The starting design is a nanobody (VHH) that sits against a largely helical surface of its target, a tetratricopeptide repeat family protein from a hydrothermal vent metagenome.

Target sequence: MMRAADGGHSAAQNNIGLSYLHGLGTEKDDKKAFEWFDKSANQGFSYAQSELGMLYYDGKGIDKDIKLAKNWWLTAAMQEDEYAQFNLASLMLEQDDIKQAYYWFNRAMQNKHPDAEAALKLLKENYVE

Starting nanobody: QVQLVESGGALVQPGGSLRLSCAASGFTLRHFIMRWYRQAPGKEREWVAGMFVRVGLTSYEDSVKGRFTISRDDARNTVYLQMNSLKPEDTAVYYCNVFANGPYWGQGTQVTVSS

A model of the two together, with the target as the first chain:
């Protein structure tokens, strides 16, 4: 099982995925982006797992599947990936699991996600503790 | 290419209303927290309001609560700031901001509240 620290190969695969997703040096191709993120994610690269979660969430390059999105985001979140933690928290908020949303937004903030503090403030102002 | 464009700024009388727009291109606003900031002449840029766009949760700076309202139009990839009961102290350049893979800012739109 490859870890995030073995990122040279899997990080390159993630960068290829990003290139297809955003049309950087190539035409945009959501299916190819999915394929490259899938390769990187299955090697344990957490940023690719977070991206794969988003593709399943949006149905981009693959059929929409919220359960798979959640599972991939949870997998990356357990590796302390702040973007996956933020996205997992956001999904739990959409599903009215306010306690789990607070938990994962706090983890994302500890890992310096740029929006985690703002998200927590929004929760506190809209959901009285 | 990520871009935010504000519009709707104008000269209005005290007590008047304006609706500002923040239109995004190159990314989907719905997945981010969108923020409105303002900067009066000689002052630092200050946070005014924010929206967790995906879920519609909002937050407002105390001096604008009850007067300003954020709304969204996901189909147009746009967030709005409805400003009512405008006061001279609301005079500023208004900016929208998101954090994606870094902070992105619009160019700003001027709001002037004067007799």

Residues are numbered sequentially along each chain, not by an antibody scheme. All structures and changes in binding described here are computed, and none has been checked by experiment.

In CDR1, the binder's H31 rests on the target's M54 and Y57 and hydrogen-bonds to D58, while I33 lies against target D115, A118, A119 and L122, and R35 forms a salt bridge with D115. In CDR2, F52, R54 and V55 cover the target surface around S90, L93 and E94, and positions 57 to 59 meet target E125, N126 and Y127. From CDR3, F99 touches the target's P114. Every swap below is made in the binder.

## Glycine in CDR3

What comes of swapping N to G at position 101? Affinity is expected to stay about the same. Neither residue keeps steady contact with the target, so removing the amide side chain has little to disturb. The starting design remains the running best.

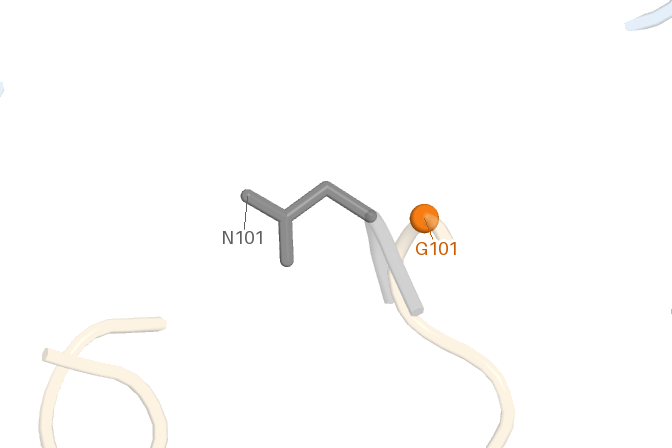
N to G at position 101, with no target residue near enough to draw; close-ups show the old side chain in gray, the new in orange and target residues in blue. Here and below, any dashes link polar atoms that lie close in one sampled model; only those that persist from model to model count as bonds in the text.

## An isomer in CDR1

Does it matter if I changes to L at position 33? The swap is expected to reduce affinity. Leucine meets the same target residues, D115, A118, A119 and L122, but the binder's F52 loses touch with A119, while its H31 settles against D58. Isoleucine branches closer to the backbone, and that shape may fit this spot better. The swap is dropped.

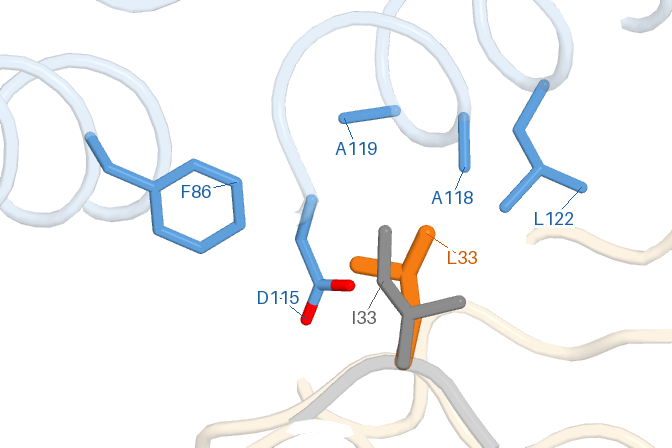
I to L at position 33, beside target F86, D115, A118, A119 and L122.

## Changes in CDR1 and CDR2

What about T to S at position 28, F to L at 52 and R to M at 54? Together they are expected to enhance affinity. Binder R54 lay on target Y57 and S90 and paired with E94. Methionine gives up that salt bridge but adds W73 and L91, greasy neighbors that plausibly suit a flexible, uncharged chain.

Binder L52 keeps only target F86 from phenylalanine's broad footprint, S28 grazes D58, and H31 now reaches N87. No swap can take sole credit, and all three enter the running best.

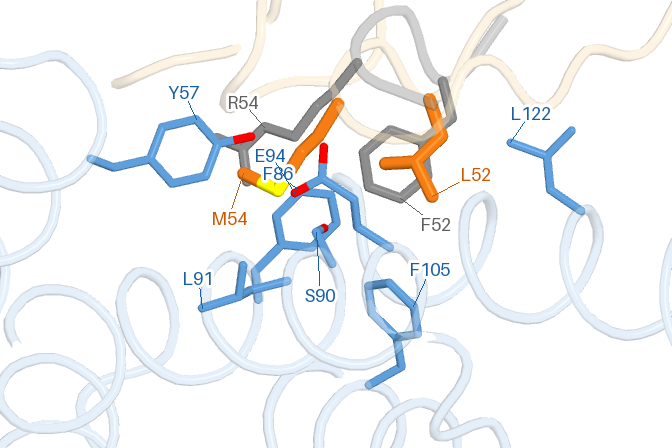
R to M at position 54 and F to L at 52, with target Y57, F86, S90, L91, E94 and F105.

## Positions 30, 57 and 59

How does a candidate fare with R to S at position 30, L to F at 57 and S to T at 59? Little change in affinity is expected. Binder position 30 loses its salt bridge to target D58, which S28 now hydrogen-bonds. Binder F57 gains target L93 and L123 but leaves Y127, and T59 keeps the bond to E125 while adding L122. Gains and losses may cancel, and the running best stands.

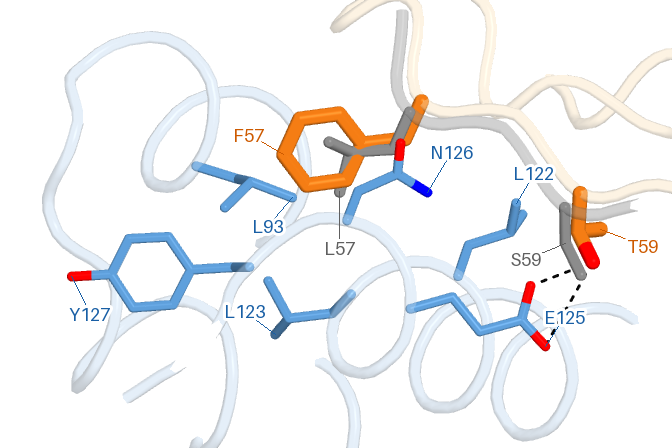
L to F at position 57 and S to T at 59, near target L93, L122, L123, E125, N126 and Y127.

## Leucine in CDR3

Is anything altered by A to L at position 100? Expected affinity is essentially level. This position hydrogen-bonds to target Y83 through its backbone, which either residue can do, and the larger side chain finds no partner. Elsewhere, binder G26 gains a backbone bond to target H22, and H31 leaves N87. Alanine stays.

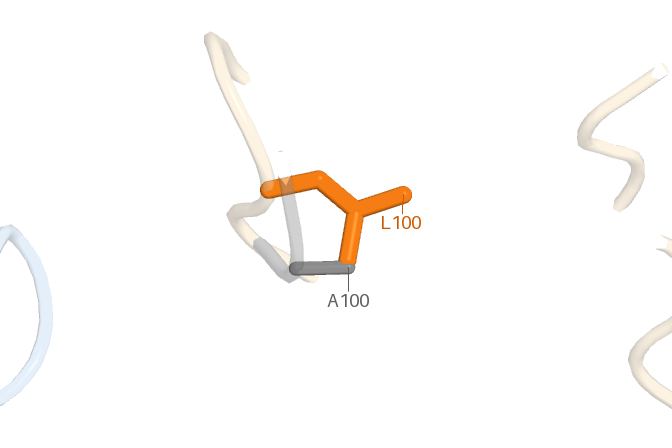
A to L at position 100, with no target residue close enough to show.

## A charge reversal

What follows from I to L at position 33 with R to E at 35? The pair is expected to reduce affinity sharply. The salt bridge to target D115 gives way to two negative charges side by side, which probably repel. Binder L33 also loses isoleucine's backbone bond to D115 and its contact with A119 and L122. Neither swap is kept.

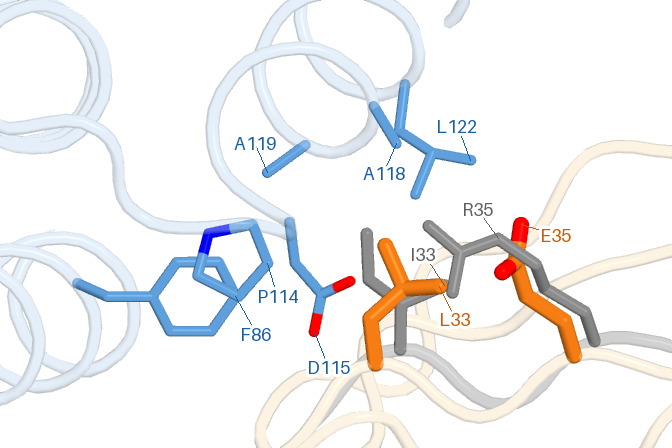
I to L at position 33 and R to E at 35, around target P114, D115, A118, A119 and L122.

## Position 30 alone

What does R to S at position 30 do by itself? It is expected to enhance affinity. Arginine leaned on target Y57 and formed a salt bridge with D58, whereas serine only brushes Y57, so the contacts do not explain the gain. This candidate becomes the running best. Its result also suggests that the earlier swaps at 57 and 59, taken together, offset the benefit.

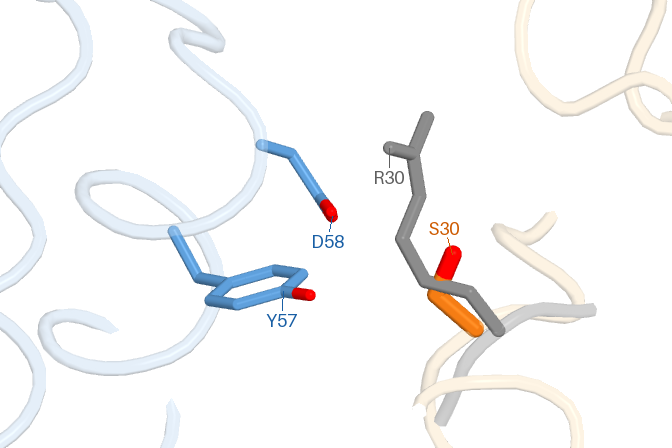
R to S at position 30, next to target Y57 and D58.

## Polar side chains

Where do I to H at position 33, M to N at 54 and T to Y at 58 lead? They are expected to reduce affinity greatly, and the candidate has no reliable modelled placement. Binder I33 had lain against target F86, D115, A118 and A119, and M54 against Y57, W73, S90 and L91. Polar replacements may suit these mostly nonpolar spots poorly. Binder T58 had bonded to N126 through its backbone, and tyrosine's role is unclear. All three are discarded.

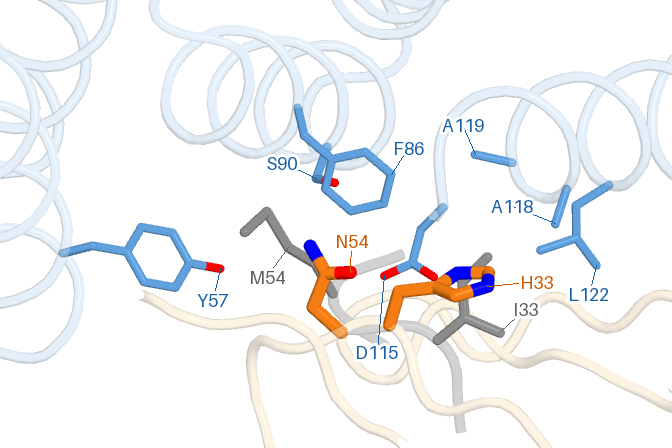
I to H at position 33 and M to N at 54, with target Y57, F86, S90, D115, A118 and A119.

## Nonpolar exchanges

How do F to L at position 32, I to L at 33 and V to M at 55 work together? A large drop in affinity is expected, and the docking becomes too uncertain to read. Binder F32 had only skimmed target F86 and D115, but I33 and V55 were well seated, the latter on S90, L93 and E94. All three positions stay nonpolar, so shape is a plausible cause. The running best is unchanged.

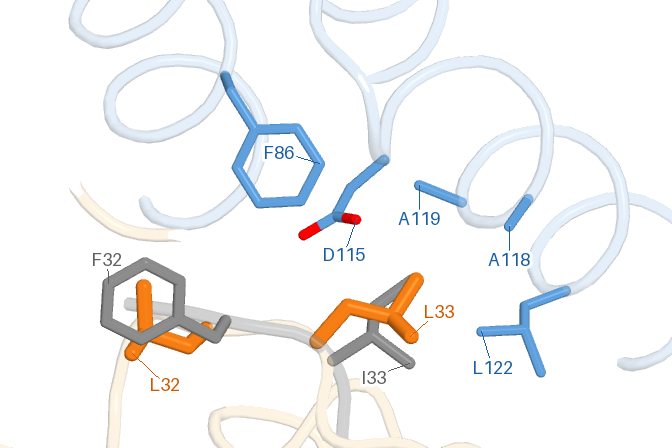
I to L at position 33 and F to L at 32, near target F86, D115, A118, A119 and L122.

## A ring in CDR2

And if I to L at position 33 accompanies V to F at 55? This too is expected to reduce affinity steeply, with no dependable binding arrangement. A ring may crowd valine's place against target S90, L93 and E94, although leucine at 33 already carries a predicted cost. Both are set aside.

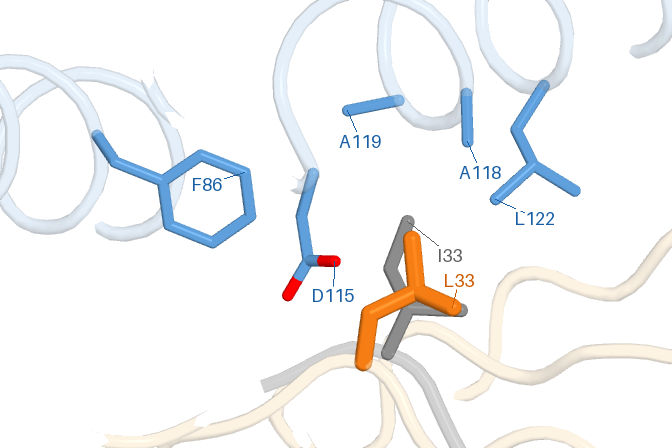
I to L at position 33, among target F86, D115, A118, A119 and L122.

## Serine at position 35

What happens with only R to S at position 35? Affinity is expected to fall a long way. Serine is short and neutral, and the salt bridge to target D115 disappears. Other contacts go too: binder Q1 leaves target H22, M54 leaves W73, and V55 leaves S90. The bridge may help position the whole binder, and arginine stays.

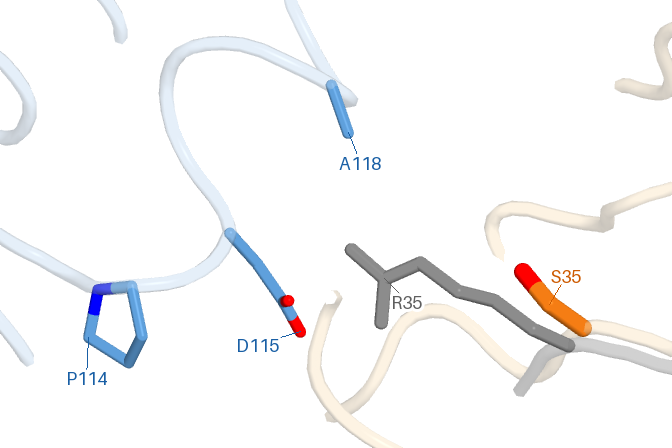
R to S at position 35, facing target P114, D115 and A118.

## Positions 31, 54 and 57

What is the effect of H to S at position 31, M to E at 54 and L to T at 57? The set is expected to reduce affinity heavily, and no trustworthy complex emerges. Binder H31 had spanned target M54, Y57, D58, W73 and N87, and binder L57 had covered L122, L123, N126 and Y127. Smaller polar residues probably cannot fill those places, while glutamate at 54 would bring negative charge near target E94. Their separate costs are unknown, and none is kept.

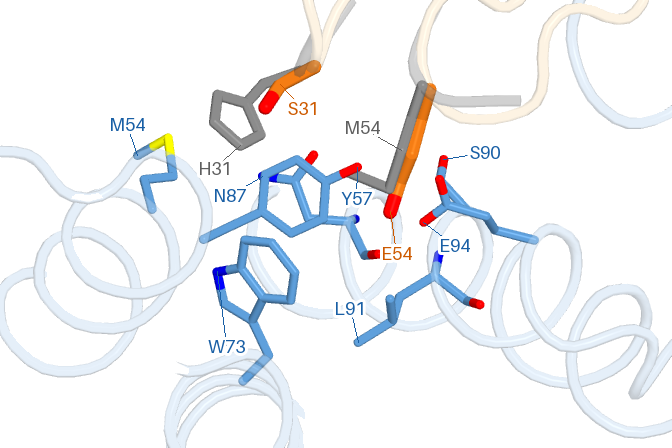
H to S at position 31 and M to E at 54, laid onto the earlier design's pose, with target M54, Y57, W73, N87, L91 and E94.

## Tyrosines and a methionine

How does the design respond to F to M at position 32, L to Y at 52 and F to Y at 99? Much lower affinity is expected. Binder Y52 hydrogen-bonds to target S90 but abandons leucine's contacts with F86 and F105, perhaps a poor trade. Binder M32 makes no lasting contact, and Y99 still rests on P114. Binder H31 also loses W73 and N87, and I33 its backbone bond to D115. The running best holds.

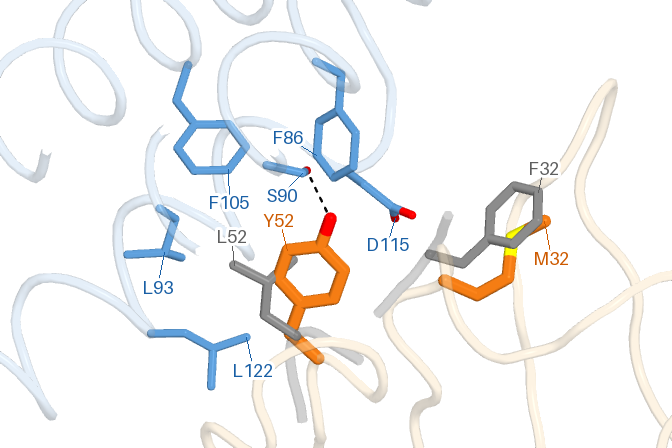
L to Y at position 52 and F to M at 32, with target F86, S90, L93, F105 and D115.

## Lysine in CDR2

What results from I to L at position 33, M to K at 54 and A to N at 100? These are expected to reduce affinity. Lysine reaches target E94 but loses methionine's nonpolar partners W73 and L91. Binder L33 loses F86, A119 and the backbone bond to D115, and N100 no longer bonds to Y83. Any of these losses could contribute, and the candidate is dropped.

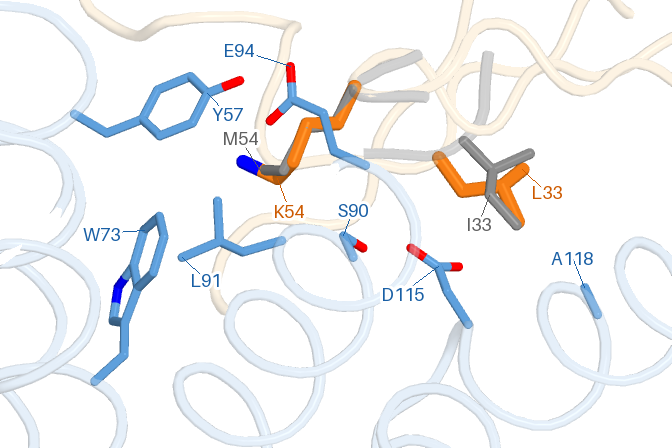
M to K at position 54 and I to L at 33, with target Y57, W73, L91, E94, D115 and A118.

## One more carbon

Does V to L at position 55 make a difference? It is expected to reduce affinity substantially. Leucine touches the same target residues, S90, L93 and E94, yet binder H31 loses W73 and N87, and Q1 loses H22. The longer side chain may push the binder out of position, which would also fit the candidates carrying methionine or phenylalanine here. Leucine is not kept.

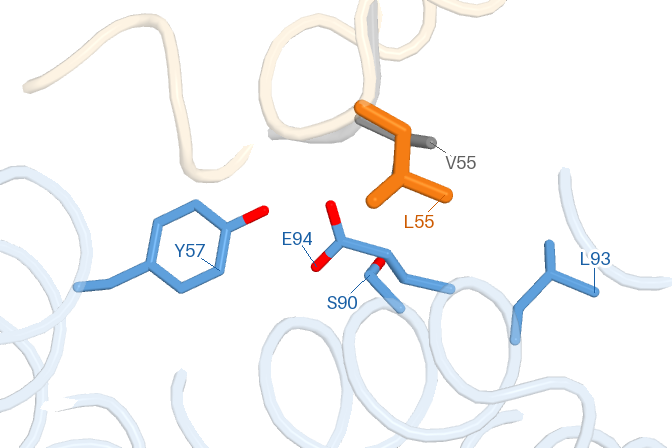
V to L at position 55, with the old binder laid onto the new pose, near target Y57, S90, L93 and E94.

## Positions 55 and 99

What of V to A at position 55 with F to Y at 99? The two are expected to enhance affinity. Alanine keeps only target L93, and tyrosine lightly touches P114 and D115 where phenylalanine rested on P114. Binder I33 loses its backbone bond to D115, and Q1 leaves H22. Relief of crowding at 55 could explain a gain despite thinner contact, but neither swap is tested alone. Both join the running best.

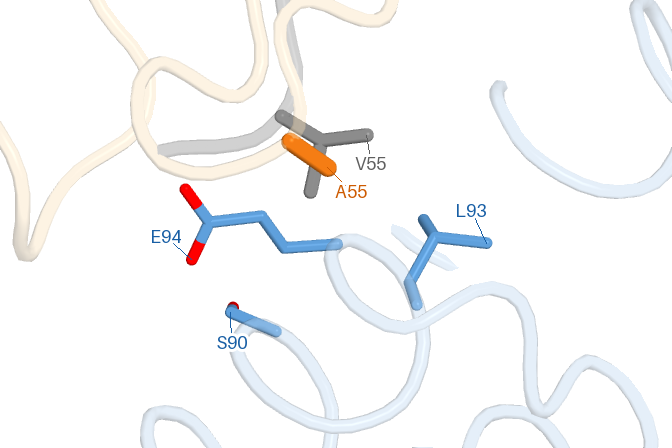
V to A at position 55, beside target S90, L93 and E94.

## Valine at position 35

How does R to V at position 35 turn out? A severe loss of affinity is expected. Valine has neither the reach nor the charge to pair with target D115, and a new hydrogen bond from binder H31 to N87 apparently cannot compensate. As with serine and glutamate, the missing salt bridge is the likely cause. Arginine remains.

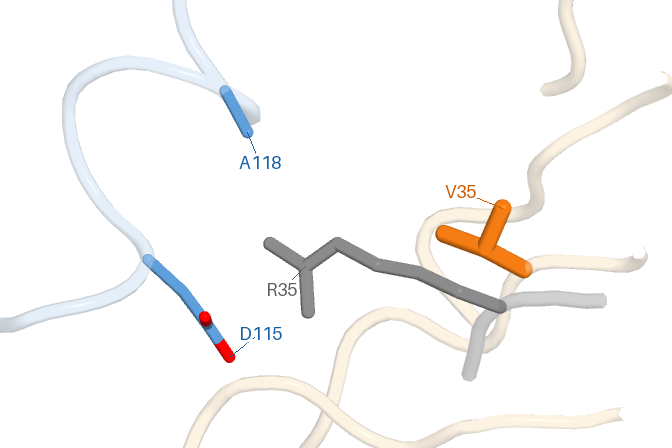
R to V at position 35, opposite target D115 and A118.

## Arginine at position 33

What happens on swapping I to R at position 33? It is expected to reduce affinity drastically, leaving the binder without a credible modelled position. Although acidic target D115 is close, isoleucine also sits against F86, A118 and A119, where a long, charged chain probably fits badly. Isoleucine stays.

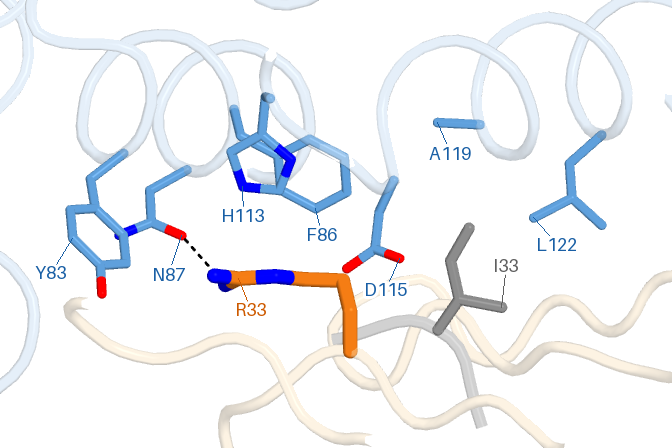
I to R at position 33, with target Y83, F86, N87, D115, A119 and L122.

## What this target favors

The best design overall carries T to S at position 28, R to S at 30, F to L at 52, R to M at 54, V to A at 55 and F to Y at 99. Its interface is modelled with confidence, and these swaps are expected to enhance affinity greatly over the start.

Final nanobody: QVQLVESGGALVQPGGSLRLSCAASGFSLSHFIMRWYRQAPGKEREWVAGMLVMAGLTSYEDSVKGRFTISRDDARNTVYLQMNSLKPEDTAVYYCNVYANGPYWGQGTQVTVSS

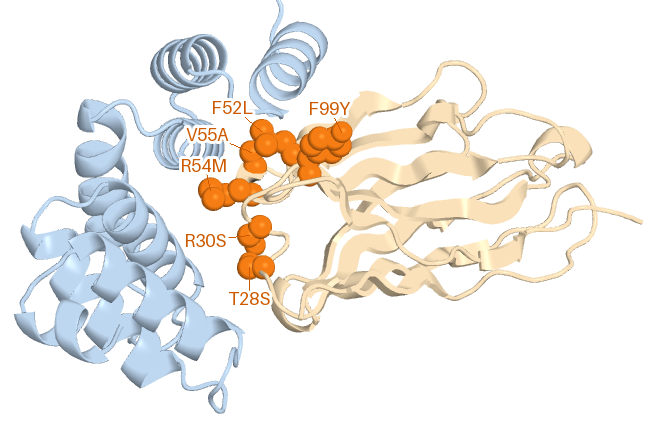
The whole final complex, with the target in pale blue, the binder in pale orange and side chains that differ from the start as orange spheres.

The predictions most clearly favor arginine at binder position 35, paired with target D115, and isoleucine at 33, against F86, A118 and A119. Serine is preferred to arginine at 30, so not every salt bridge is worth keeping.

On evidence from combined swaps, they also favor methionine at binder position 54 for target Y57, W73 and L91, leucine at 52 for F86 and F105, and a small residue at 55 beside L93. Binder H31 and L57 provide broad contact, while S28, the backbone of T58 and S59 hydrogen-bond to target D58, N126 and E125, respectively. Positions 100 and 101 appear to offer little.

The computed outcomes argue against removing the positive charge at 35, changing the shape at 33, enlarging 55, or putting polar side chains against the target's nonpolar patches.